Student: The target is a type II toxin-antitoxin system death-on-curing family toxin from Actinomycetota.

Target sequence: MIYLTRTELLHVAARVLGDEVQVRDHGLLHAASARPQATFGGIDAYPTLAEKAAALLHSLARNHALVDGNKRLALGATIAFLGLNGSRLALSNDEAYELVMRVAAGETNDITQIAGLIASGSQPW

Starting binder: MSRREWYRRLRSGTLKVIIDILEARIRVSRRRGGPGDAARIRHHQRIVARAKEALAEVLAEALQ

Predicted structure:
Amino acid sequence: MIYLTRTELLHVAARVLGDEVQVRDHGLLHAASARPQATFGGIDAYPTLAEKAAALLHSLARNHALVDGNKRLALGATIAFLGLNGSRLALSNDEAYELVMRVAAGETNDITQIAGLIASGSQPW
Amino acid sequence: MSRREWYRRLRSGTLKVIIDILEARIRVSRRRGGPGDAARIRHHQRIVARAKEALAEVLAEALQ
Repeated sequence: MIYLTRTELLHVAARVLGDEVQVRDHGLLHAASARPQATFGGIDAYPTLAEKAAALLHSLARNHALVDGNKRLALGATIAFLGLNGSRLALSNDEAYELVMRVAAGETNDITQIAGLIASGSQPW
Repeated sequence: MSRREWYRRLRSGTLKVIIDILEARIRVSRRRGGPGDAARIRHHQRIVARAKEALAEVLAEALQ
């Protein structure tokens, strides 16, 4: 499993946002980078690739680590994380946009539900 | 900007990031040269190749 570091998340932001990157809170960016590897009592909190990707998407879409562009970072980081681990997100333009908008608005908070949408919308490379 | 173009740019930018990250990790593994680094390099190179193919497809869509 290849995980994105905080520095690599900033690289995602730079490529996706260009000159628009302004970090509001580096601690929140670090927290998001660490979330896919979270454990509870030594047990992996997000055991599958899709669940790890959902946790990353949810953290970045909701925690406001950047001044602006958090939704684009969230989706870009999710695609990058899946791709580094051998999956491509094959959602339509509207499906991908709607997924990140619903998560950001708090309309979809269940990691298992988000992971289901990611898994059904993903395919191996 | 349309949602189609918005998402196309996001995908192309993200594919460039995958390539950048893995190429940097390959450079570290080559400098280290320890046990297991050869297998790690091969694994990362396979992903880079697929990401480059996908990026070419996304860029070809932009020329329609």

All structures and binding outcomes here are computed predictions, not laboratory measurements.

What would you expect L10->K to do to the strength of binding, if anything?

Tutor: Probably weaken it. L10, on the binder's first helix, rests against the target's V16, R72, L75 and G76. Lysine keeps only the first two, and binder residues R4, W6 and Y7 lose contacts too. This largely nonpolar patch seems poorly suited to a charge.

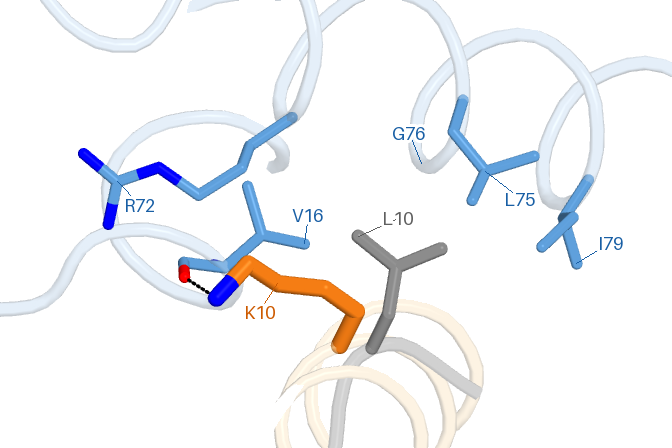
L10->K, with the old side chain gray, the new one orange, and target residues V16, R72, L75, G76 and I79 blue. These views use one predicted model apiece and draw its polar contacts as dashes; some don't hold up in repeat predictions, and the text doesn't count them.

Student: Does R4->K hurt binding?

Tutor: No, predicted binding is essentially unchanged. Arginine, early in the first helix, lies against the target's N93, while lysine only grazes it. That contact appears to matter little.

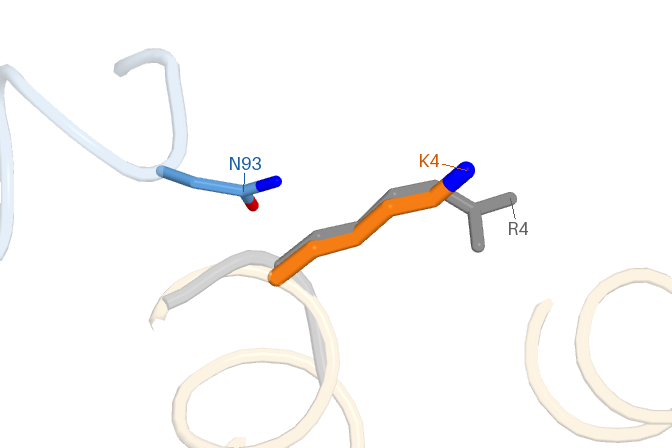
R4->K beside target residue N93.

Student: Should A51->F be considered a downgrade from the running best?

Tutor: Yes, a large predicted downgrade. A51, on the second helix, sits against the target's W125. Phenylalanine meets the target's G83 instead, and binder Y7 loses target I79. The ring probably needs more room than this spot offers, disturbing the fit further away.

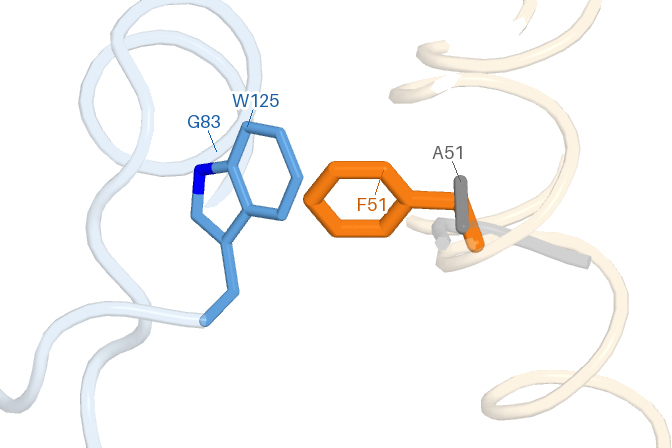
A51->F with target residues G83 and W125.

Student: Judge I21->T: does binding to the target drop?

Tutor: No, it is predicted to hold steady. I21, on the first helix, touches the target's E8 and L84. The smaller, polar threonine keeps only L84, and binder D20 loses its hydrogen bond to target H11. Both losses seem tolerable.

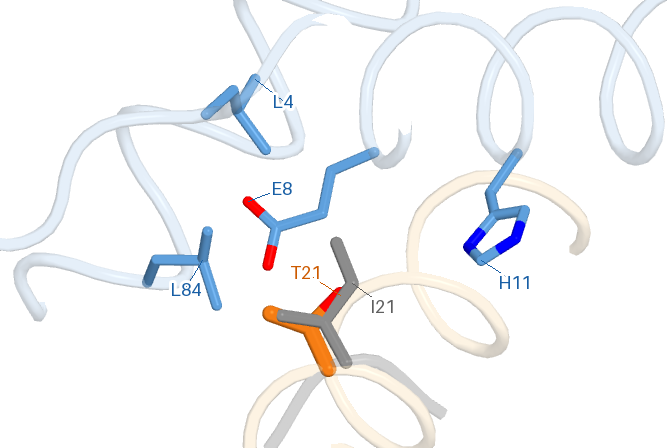
I21->T among target residues L4, E8, H11 and L84.

Student: What do you expect from D20->G?

Tutor: Probably no change in predicted binding. The aspartate lies against the target's H11, hydrogen-bonds to it and forms a salt bridge with target R15. Glycine gives all that up, and a few other contacts shift. Such polar pairings may earn little because water competes for them.

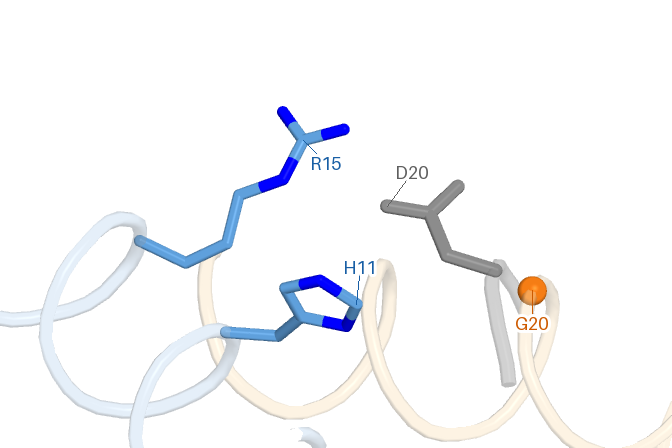
D20->G facing target residues H11 and R15.

Student: Does R50->H hurt binding?

Tutor: No, it is predicted to help, and this design becomes the running best. Arginine, on the second helix, touches the target's W125 and hydrogen-bonds to its backbone. Histidine stays in contact without that bond. Its compact ring may suit tryptophan better, though the contacts alone don't explain the gain.

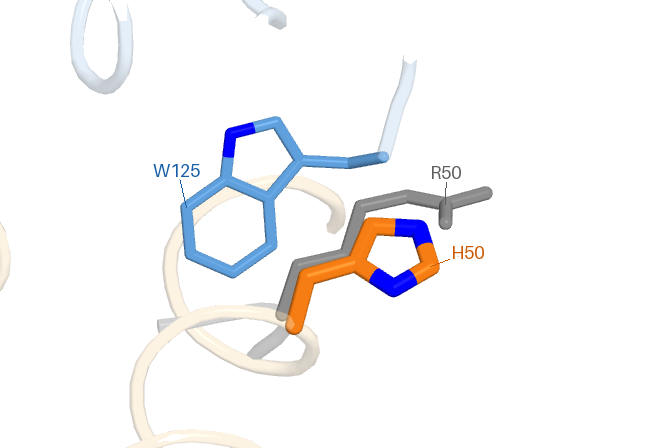
R50->H beside target residue W125.

Student: With H50 carried forward, is S29->A a downgrade?

Tutor: No, the prediction is essentially a lateral move. Neither serine nor alanine makes lasting contact with the target from this spot late in the first helix, which fits the lack of change.

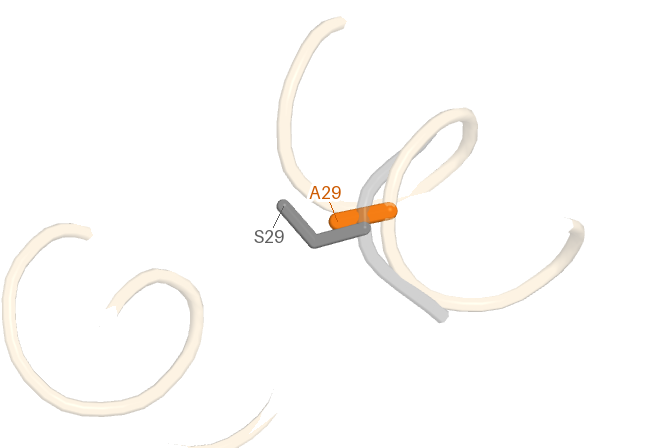
S29->A, with no target residue close enough to draw.

Student: Judge A54->L: does binding drop?

Tutor: Yes, predicted binding drops. Both side chains reach the target's W125 from the second helix, but with leucine, binder I18 loses target L84. The added bulk may nudge the helices out of position.

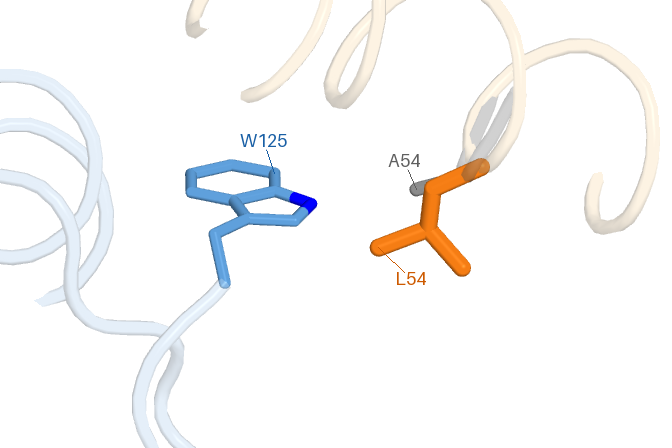
A54->L next to target residue W125.

Student: What would you expect L22->F to do to binding?

Tutor: Probably weaken it. L22, on the first helix, touches the target's L84. Phenylalanine keeps that and adds target I2, while distant binder R4 loses target N93. The wider ring may change how the helix sits, so an extra contact need not mean a better fit.

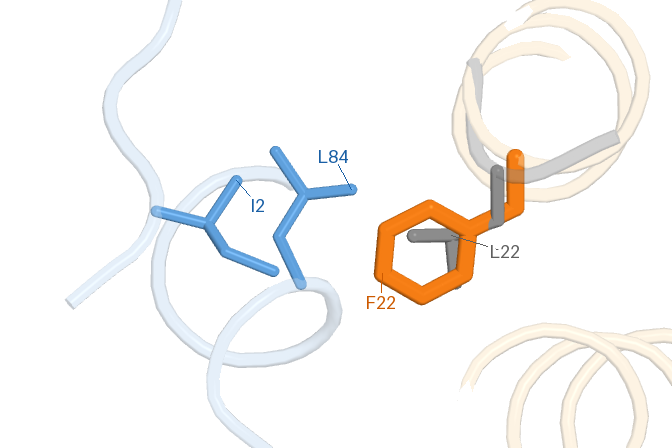
L22->F with target residues I2 and L84.

Student: Does L22->R hurt binding?

Tutor: Yes, it hurts predicted binding badly. Arginine retains leucine's contact with target L84, hydrogen-bonds to its backbone and reaches target I2, while binder I18 gains target W125. Placing a charge among nonpolar side chains probably costs more than these additions repay. Both replacements are also larger than leucine, so crowding may contribute.

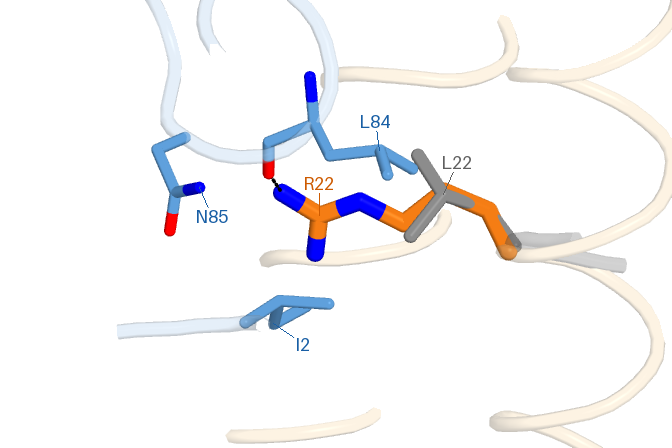
L22->R with target residues I2, L84 and N85.

Student: Should R3->V count as a downgrade from the running best?

Tutor: No, it is modelled as a lateral move. R3, at the start of the first helix, forms a salt bridge with the target's D94 and leans on its Y97. Valine loses the bridge but keeps Y97 and adds target N93, perhaps an even trade.

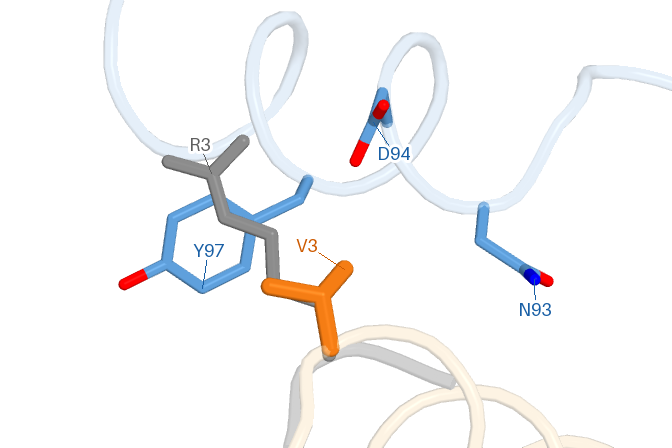
R3->V near target residues N93, D94 and Y97.

Student: And R3->Y: does binding drop?

Tutor: Yes, it drops in the prediction. Tyrosine touches the target's N93, D94 and Y97, replacing the salt bridge to D94 with a hydrogen bond. Lost charge alone is an unlikely cause, since valine is tolerated. The rigid ring may fit awkwardly, but the contacts don't settle it.

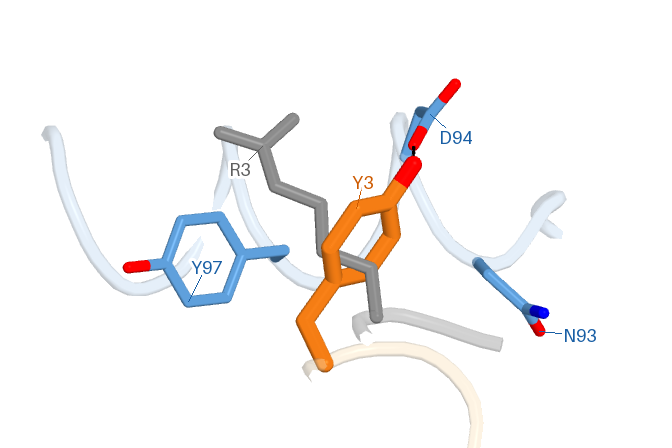
R3->Y near target residues N93, D94 and Y97.

Student: What effect on binding do you expect from A54->K?

Tutor: Probably a weakening. Lysine keeps alanine's contact with target W125 but brings a positive charge near the target's R88. Repulsion is plausible, though uncharged leucine also fares worse here, so size may be the shared problem.

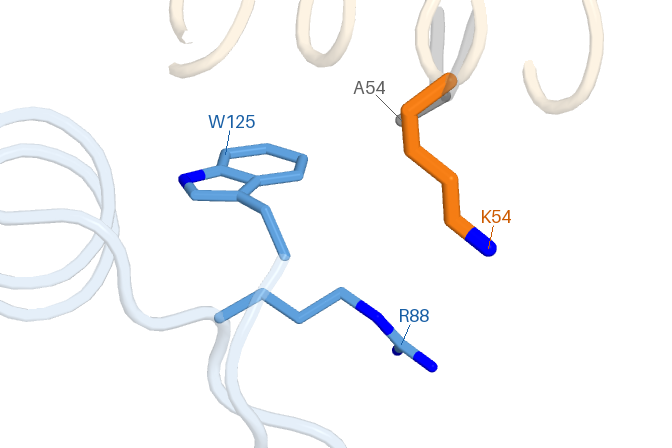
A54->K with target residues R88 and W125.

Student: Does H44->Y hurt binding?

Tutor: No, computed binding is essentially unchanged. Either ring rests against the target's I2 from the second helix, and tyrosine finds no new partner.

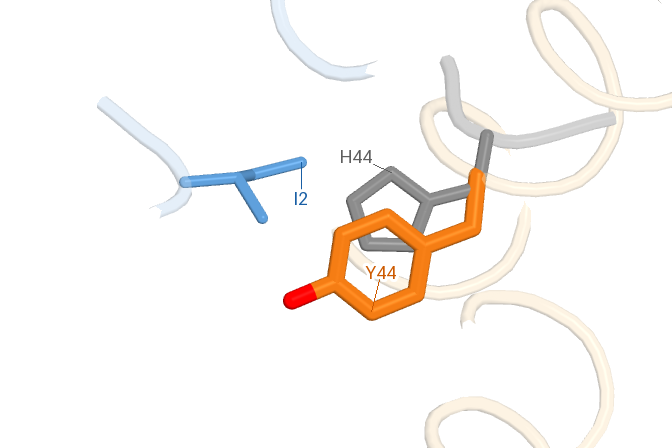
H44->Y beside target residue I2.

Student: Is D20->E a downgrade?

Tutor: No, a predicted lateral move. The longer acid preserves the contact and hydrogen bond with target H11 and the salt bridge with target R15, although binder K16 no longer rests on R15. Taken with glycine, this suggests a permissive position.

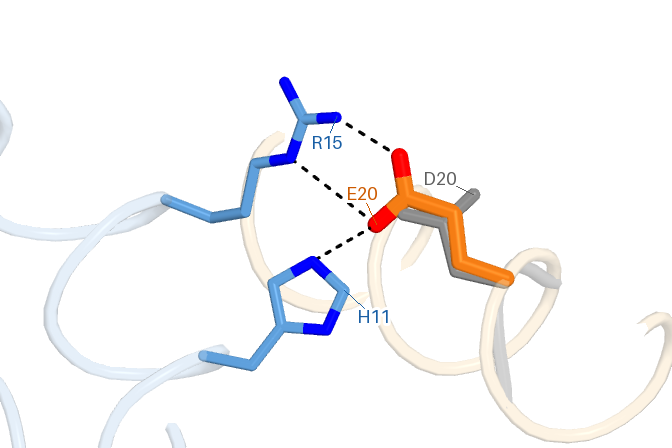
D20->E facing target residues H11 and R15.

Student: Judge K16->Q: does binding drop?

Tutor: No, modelled binding holds steady. Lysine, midway along the first helix, lies against the target's R15, putting two positive charges close together. Neutral glutamine keeps the contact without the repulsion, which apparently costs little anyway.

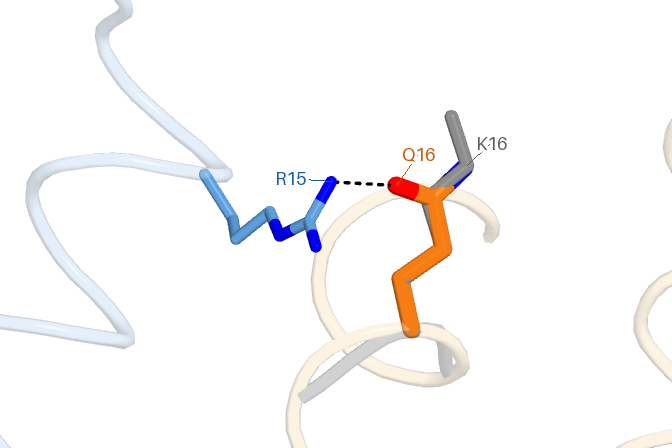
K16->Q beside target residue R15.

Student: What would you expect L15->Y to do to binding?

Tutor: Probably strengthen it, and Y15 joins H50 in the running best. Both leucine and tyrosine touch the target's W125 from the first helix. A broad aromatic face may pair better with tryptophan, but that is an inference, since the partner is unchanged.

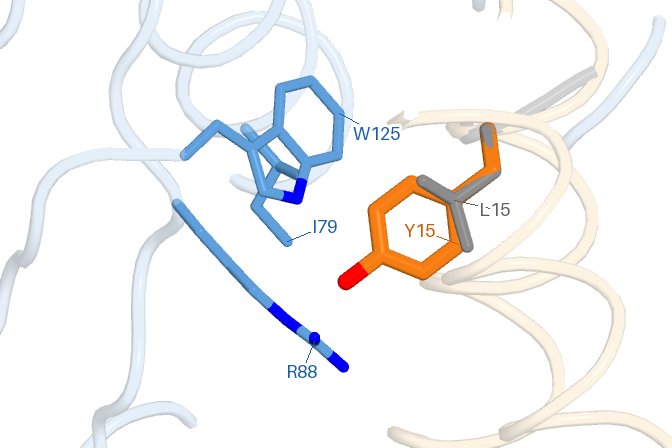
L15->Y among target residues I79, R88 and W125.

Student: Does V17->A hurt binding?

Tutor: No, it is predicted to help, and the swap is kept. Valine, on the first helix, touches the target's H11, V12 and R15, and alanine keeps the latter two. Binder K16's charge no longer sits close to target R15, while binder I18 and I21 lose target G83 and L84 respectively. A smaller side chain may let the helix settle more comfortably despite those losses.

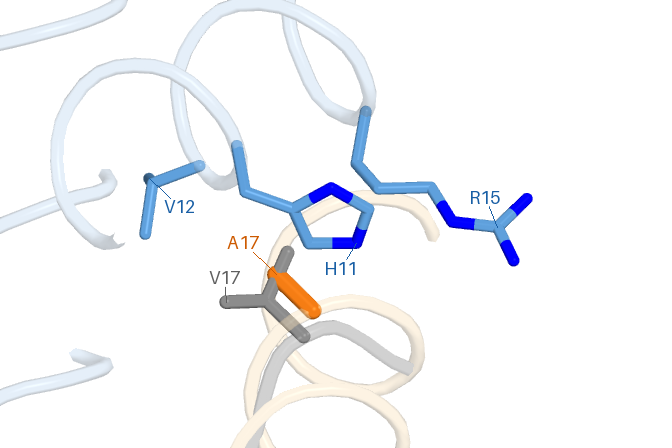
V17->A facing target residues H11, V12 and R15.

Student: Which design is best overall?

Tutor: The one carrying L15->Y/V17->A/R50->H. It is predicted to bind far better than the start, with a confidently modelled interface.

Final binder: MSRREWYRRLRSGTYKAIIDILEARIRVSRRRGGPGDAARIRHHQRIVAHAKEALAEVLAEALQ

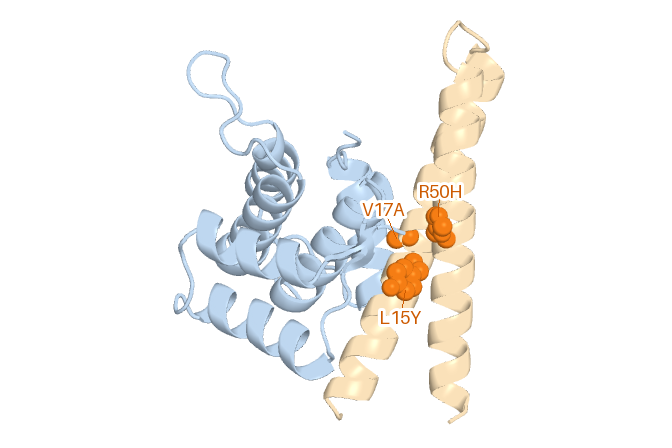
The final complex, with the target pale blue, the binder pale orange and the side chains of L15->Y/V17->A/R50->H as orange spheres.

Student: What does this target want from a binder?

Tutor: The predictions favor a mostly nonpolar helix face, with binder W6, Y7, L10, T14 and I18 covering the target's helix from R72 to A80. Of these, only position 10 is varied, and it prefers leucine to lysine. Around the target's W125, they favor rings at binder positions 15 and 50 and small alanines at 51 and 54. Alanine also suits position 17, against target V12 and R15, and leucine suits 22, against target L84.

Binder R3, D20 and R25 supply salt bridges. Those at 3 and 20 appear individually dispensable, while R25's bridge to target E8 is untested. The predictions argue against positive charge at binder positions 10, 22 and 54, extra bulk at 22, 51 and 54, and tyrosine at 3. Matching each side chain's size and chemistry to its site seems to matter more than adding contacts.